# Editing a minibinder against a DUF1828 protein

A tryptophan sits in a loop between an arginine and a glutamate, a broad aromatic ring flanked by opposite charges. It is the landmark of our site on the target, a DUF1828 domain-containing protein from Streptosporangiaceae.

Here is the target, possibly one domain of the full protein: MIEIDGPFYRVSESGFEMLIPRWEGYEPETAEEADATIVFPDGSRRYATFMTLDVVRRIMDKDVRTGESLGGRYFWCSDLIIIRDVGFESMAAVIRDLISSGDIEGACGLLDPLDGDDEEIEIRRS

And here is our starting design, a helical minibinder of 80 residues: MTKEEIKEEIYDKIILTIYLAKRKKKEKSMRDMVYKKFEGFLNSLNKEQGEVAKEILDELSKKYPKEIIDKLKEIRKERF

Every structure and every change in binding we discuss is computed, not measured. Each variant edits the working design, the best binder so far, and its edits carry forward only where I say so.

## 1. K24Y and M33E

Binder Lys24, in helix 1, forms a salt bridge with target Asp35 and hydrogen-bonds to Tyr47 and Thr49. Binder Met33, in helix 2, rests against target Glu33 and Ile59. It seems that this pair of edits is favorable to predicted binding, and both carry forward.

The tyrosine lies against target Asp35 and hydrogen-bonds to it and Thr49, while the glutamate still touches Ile59. A ring with a polar tip may suit this spot, but either edit could be responsible.

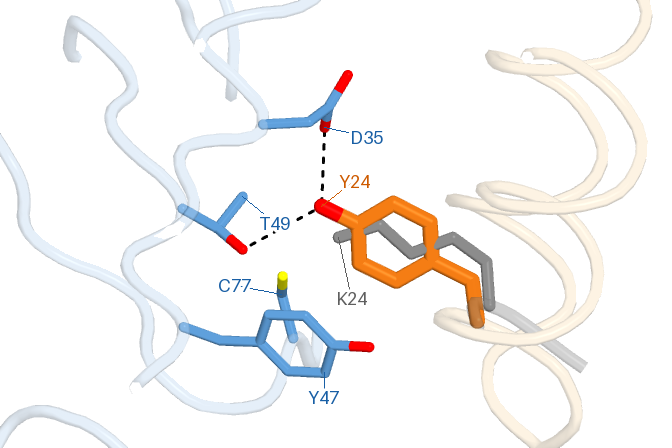
K24Y near target Asp35, Tyr47 and Thr49, with the old side chain gray, the new one orange and target residues blue. In every panel, a dashed line is a polar contact in that particular model; only those that persist from model to model count as bonds in the text.

## 2. L16F and K22R

In helix 1, binder Leu16 nestles among target Pro7, Phe8, Pro21 and Trp23, while binder Lys22 grazes target Asp118. This variant's modelled interaction loses much strength against the working design. No reliable placement emerges. Phenylalanine may crowd the patch, though the arginine could also contribute.

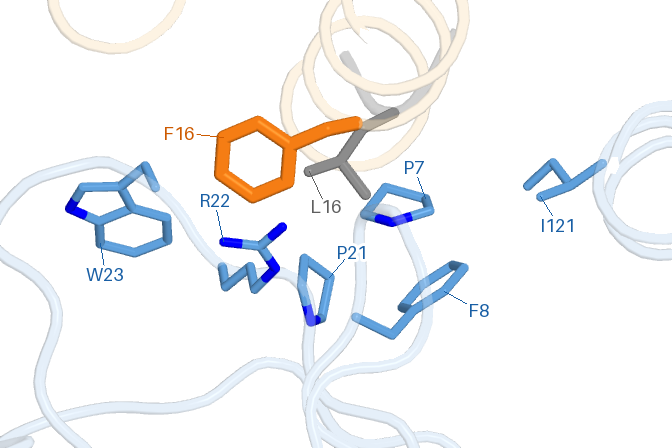
L16F among target Pro7, Phe8, Pro21 and Trp23.

## 3. K13W

Binder Lys13, in helix 1, lies on target Trp23, near the like charge of Arg22. With K13W, the binder is expected to bind far less avidly. The new ring still meets target Trp23, but salt bridges to Arg22, Glu68 and Asp35 disappear elsewhere, suggesting that its bulk shifts the binder.

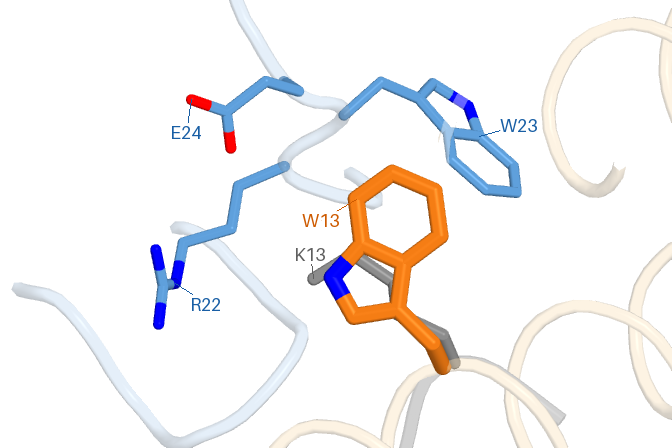
K13W beside target Arg22, Trp23 and Glu24.

## 4. Y11N and M30F

Binder Tyr11, in helix 1, hydrogen-bonds to target Glu120 and leans on Arg124. Binder Met30, in helix 2, meets target Met51, Phe75 and Cys77. The predicted call: greatly reduced binding.

Phenylalanine keeps methionine's partners, whereas asparagine makes no lasting contact. The cost could lie in the missing tyrosine, the stiffer ring replacing methionine, or both.

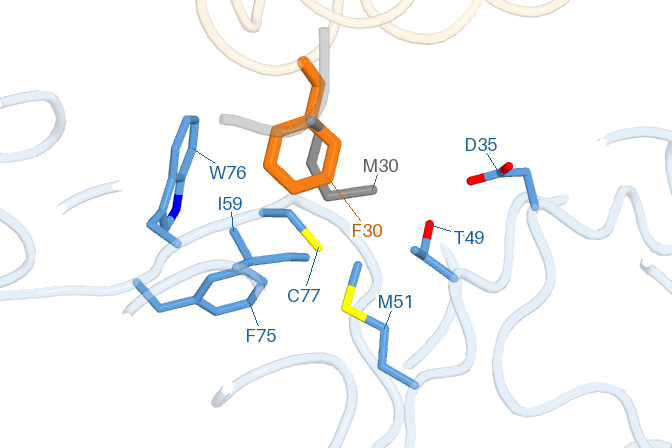
M30F near target Met51, Phe75 and Cys77.

## 5. R23E

Binder Arg23, in helix 1, hydrogen-bonds to target Thr49 and the backbone of Asp35, Ala36 and Ala48, and lies against Tyr47. It seems that R23E, placed in the working design, is highly unfavorable to computed binding. The pose becomes uncertain. Glutamate cannot donate those hydrogen bonds, and target Asp35 probably repels it.

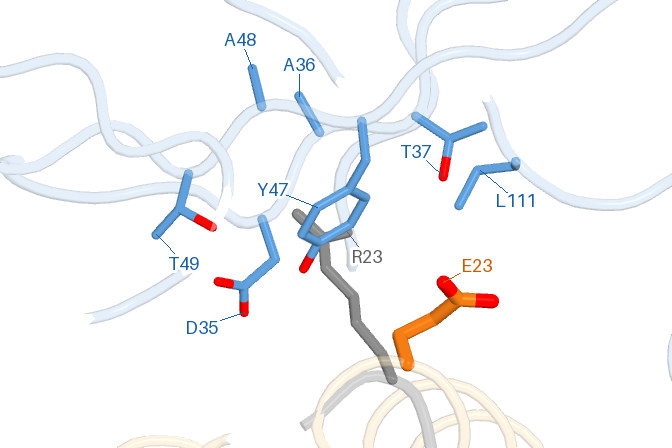
R23E near target Asp35, Ala36, Tyr47 and Thr49.

## 6. S29V

Binder Ser29, in helix 2, hydrogen-bonds to target Asp63 and Ser69. The variant's predicted interaction gains strength over the working design, so S29V carries forward. Valine settles against target Phe75, and covering that ring plausibly repays the lost hydrogen bonds. Binder Asp32 also loses both an attraction to target Lys62 and a repulsion from Asp63.

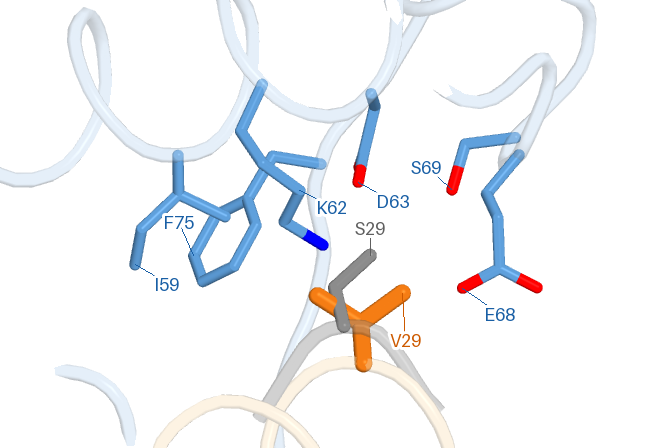
S29V near target Asp63, Ser69 and Phe75.

## 7. K13Y and L16M

Binder Lys13 now hydrogen-bonds to the backbone of target Arg22 as well as touching Trp23, and binder Leu16 occupies the neighboring hydrophobic patch. With these edits, the model suggests, the binder may well bind far less avidly. It finds no dependable pose. A ring replacing lysine may again fit poorly, although the methionine confounds that reading.

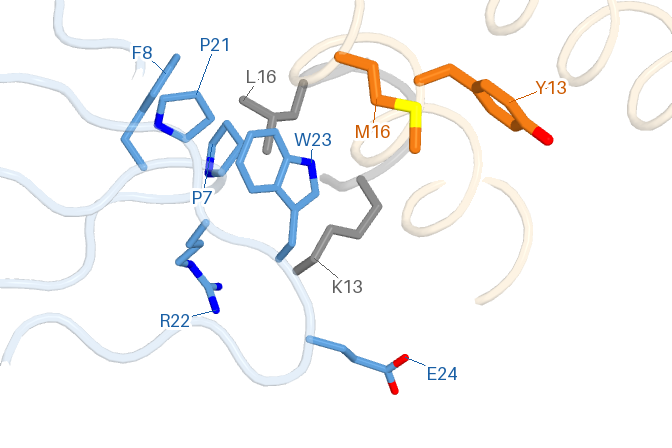
L16M and K13Y near target Pro21, Arg22 and Trp23.

## 8. K28Y

Binder Lys28 opens helix 2 with a salt bridge to target Glu68. The predicted call on K28Y: it sharply reduces binding. Tyrosine still touches target Glu68 but cannot pair with its charge, which is probably what matters here.

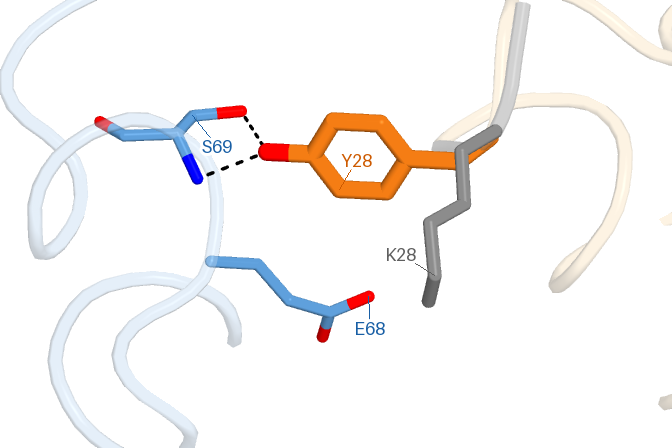
K28Y beside target Glu68 and Ser69.

## 9. F41L

Binder Phe41, in helix 2, only brushes target Glu24. Placed in the working design, F41L seems unfavorable to predicted binding. Leucine has no persistent target contact, and binder Tyr11 and Lys63 lose their bonds to target Glu120. The effect may be indirect, through the packing of the binder's helices.

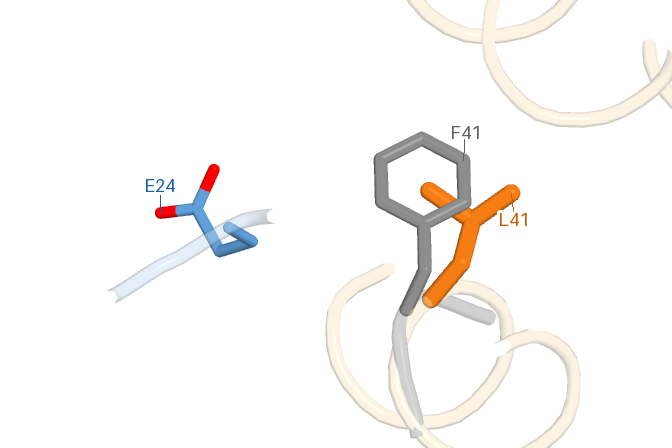
F41L near target Glu24.

## 10. E9R and L16I

Binder Glu9, in helix 1, pairs with target Arg22, and binder Leu16 touches target Pro7, Phe8, Pro21 and Trp23. The variant's computed interaction loses a great deal of strength. Isoleucine keeps the same neighbors, while arginine pairs with target Glu24 instead. The charge reversal is a plausible cause, but so is isoleucine's different branching.

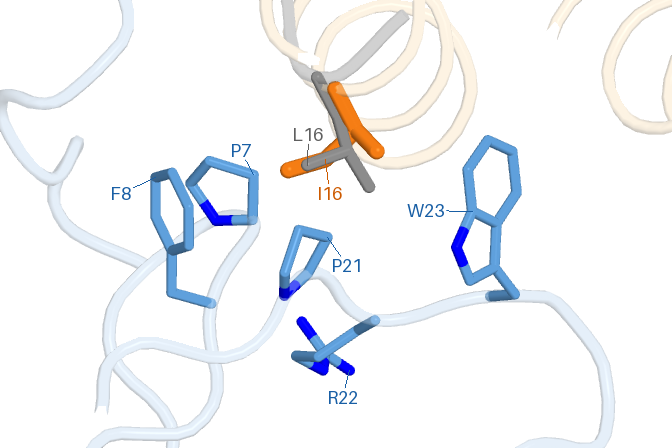
L16I among target Pro7, Phe8, Pro21 and Trp23.

## 11. K13R and E27D

Binder Lys13 contacts target Arg22 and Trp23. Binder Glu27, in the loop after helix 1, lies against target Trp76 and hydrogen-bonds to Ser78's side chain and backbone. With these edits, we expect the binder to bind much less avidly.

No trustworthy pose results, although both charges are preserved. Shape presumably matters: aspartate may fall short, or arginine may be too broad.

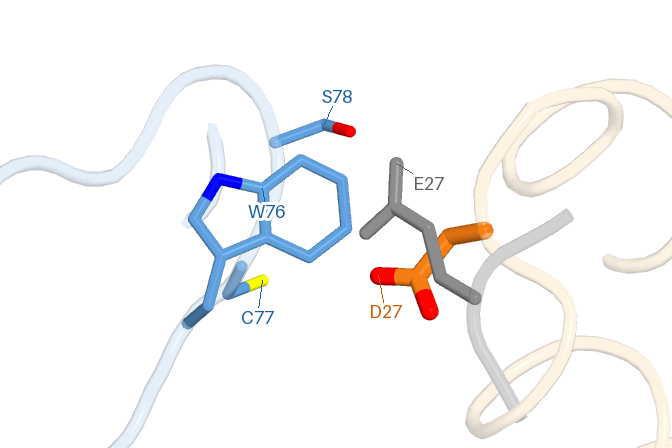
E27D beside target Trp76, Cys77 and Ser78.

## 12. L16A

This edit trims binder Leu16, which sits against target Pro7, Phe8, Pro21 and Trp23. The predicted call: essentially no change in binding, and the edit is set aside. Alanine only skims the patch, but binder Ile15, Thr17 and Tyr19 pick up target Pro7, Trp23 and Pro21 respectively, perhaps compensating.

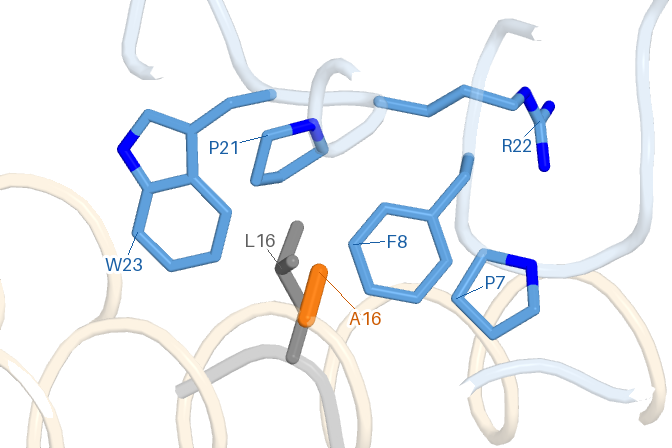
L16A among target Pro7, Phe8, Pro21 and Trp23.

## 13. L16A and F41L

Here binder Leu16, on the hydrophobic patch, changes together with binder Phe41, at the fringe by target Glu24. It seems that the combination is favorable to modelled binding, and both edits carry forward.

Alanine touches target Pro21, while leucine just grazes Glu24. Binder Lys13 gains a salt bridge to target Glu24, and binder Ile15 and Tyr19 reach target Pro7 and Pro21. Neither edit helps alone, so the smaller side chains may jointly let the helices settle differently.

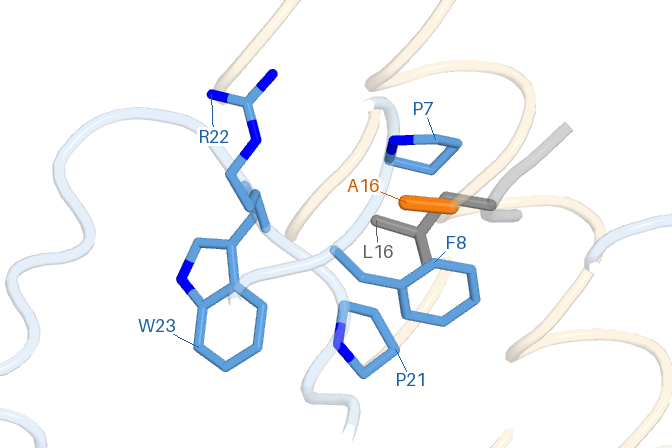
L16A near target Pro7, Pro21 and Trp23.

## 14. E27G

Binder Glu27 holds target Trp76 and Ser78 from its loop. The E27G variant's predicted interaction is far weaker than the working design's. Glycine makes no stable contact, and binder Arg23 and Tyr24 lose bonds to target Asp79 and Thr49. The glutamate probably anchors this whole turn.

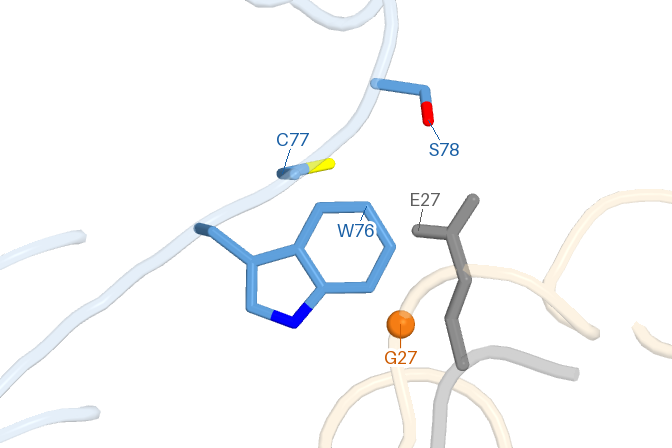
E27G beside target Trp76, Cys77 and Ser78.

## 15. V29E

Binder Val29 rests on target Asp63 and Phe75. With V29E, the binder may well bind less avidly, according to the prediction. Glutamate gains a salt bridge to target Lys62 and a hydrogen bond to Ser69, but approaches Asp63 and Glu68. Repulsion, and a charge against target Phe75, likely outweigh the gains.

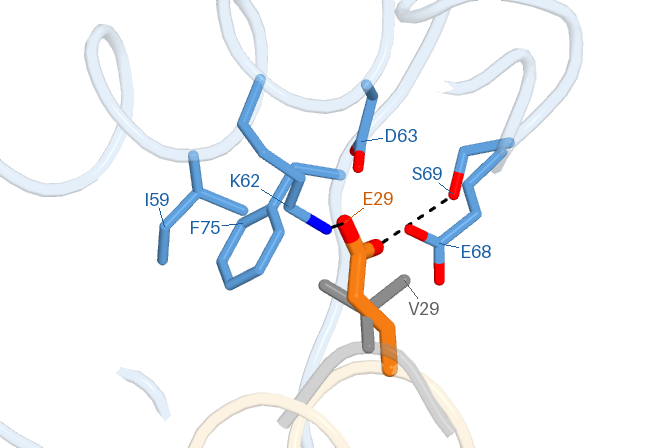
V29E among target Lys62, Asp63, Glu68 and Phe75.

## 16. E9W and D12A

In helix 1, binder Glu9 and Asp12 both pair with target Arg22, and the aspartate also touches target Gly6 and Pro7. The predicted call: binding falls steeply. Tryptophan hardly reaches target Arg22, and alanine retains only Pro7. Losing the acidic partners of that arginine is the likely cost, though we cannot apportion it.

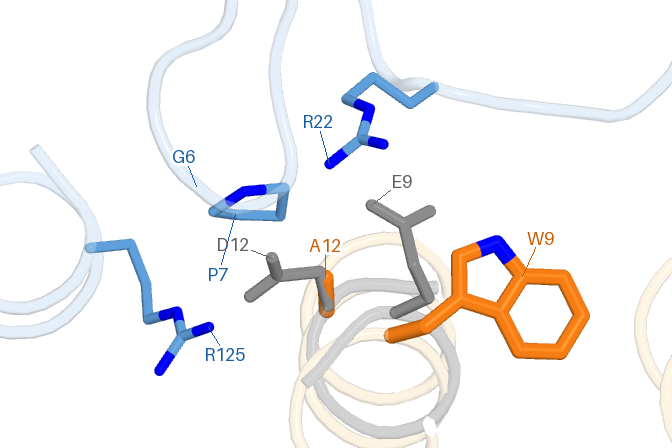
D12A and E9W near target Gly6, Pro7 and Arg22.

## 17. Y19P

Binder Tyr19, in helix 1, spans target Phe8, Pro21 and Ile121 and hydrogen-bonds to Thr37. In the working design, Y19P seems strongly unfavorable to predicted binding. The variant cannot be placed with confidence. Proline removes both ring and hydroxyl, and probably distorts the helix.

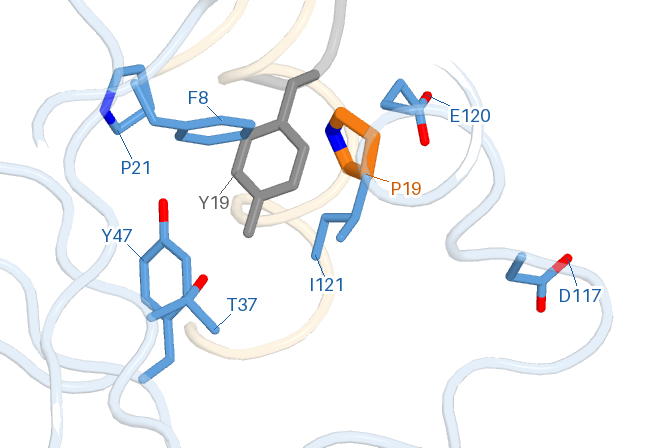
Y19P, laid onto the earlier design's pose, near target Phe8, Pro21, Thr37 and Ile121.

## 18. I15Y and Y64R

Binder Ile15, in helix 1, touches target Pro7, and binder Tyr64, in a loop, leans on target Glu120. The variant's modelled interaction loses much of its strength. The new tyrosine adds target Phe8 and Ile121, while the arginine only skims Asp117 and Ile121. Binder Arg23 loses its salt bridge to target Asp79, but the contacts do not clearly explain so large a drop.

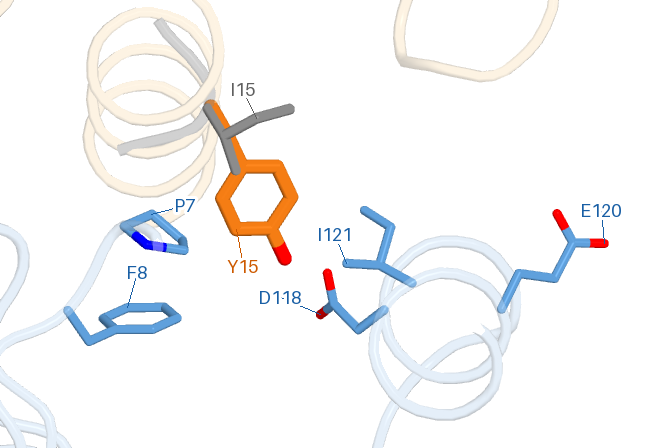
I15Y near target Pro7, Phe8 and Ile121.

## 19. L20A and K22E

In helix 1, binder Leu20 meets target Pro21 and Asp35, and binder Lys22 hydrogen-bonds to the backbone of target Asp117. With these edits, the binder is predicted to bind much as before, so neither is kept.

Alanine touches target Trp23, and glutamate has no regular partner. Binder Arg23 trades target Asp79 for the backbone of Asp35 and Ala36, possibly balancing the losses.

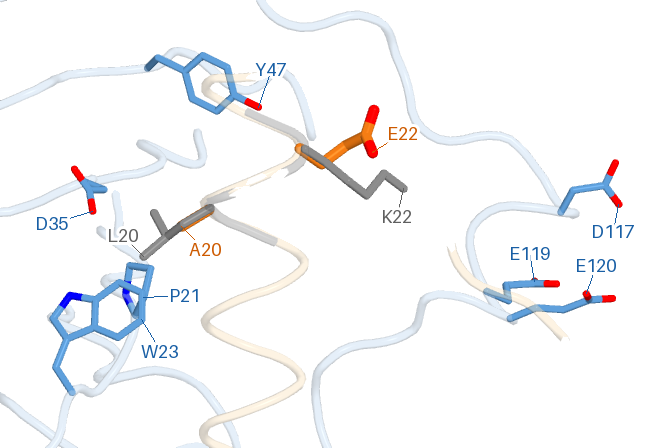
L20A and K22E near target Pro21, Trp23, Asp35 and Asp117.

## What this target wants

The best design overall carries L16A, K24Y, S29V, M33E and F41L. Its interface is modelled with confidence, and its predicted binding is far better than the start's.

Here is its sequence: MTKEEIKEEIYDKIIATIYLAKRYKKEKVMRDEVYKKFEGLLNSLNKEQGEVAKEILDELSKKYPKEIIDKLKEIRKERF

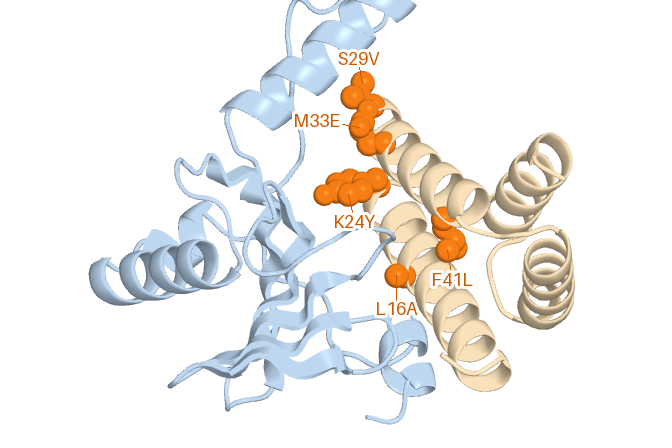
The whole final complex, target pale blue and binder pale orange, with side chains that differ from the start as orange spheres.

Along helix 1, the predictions favor acids at binder positions 9 and 12 facing target Arg22, lysine at 13 by target Trp23 and Glu24, and tyrosine at 19 over target Phe8 and Pro21. Arginine at 23 and tyrosine at 24 suit the target's acidic Asp79 and Asp35, although that tyrosine is tested only alongside M33E.

Further along the binder, they favor glutamate at 27 for target Ser78, lysine at 28 for target Glu68, and nonpolar valine and methionine at 29 and 30 around target Phe75. Smaller side chains at 16 and 41 help only together.

They argue against acids at binder positions 23 and 29, aromatic rings at 13 and 28, glycine at 27 and proline at 19. Extra contacts alone are no guarantee of stronger predicted binding.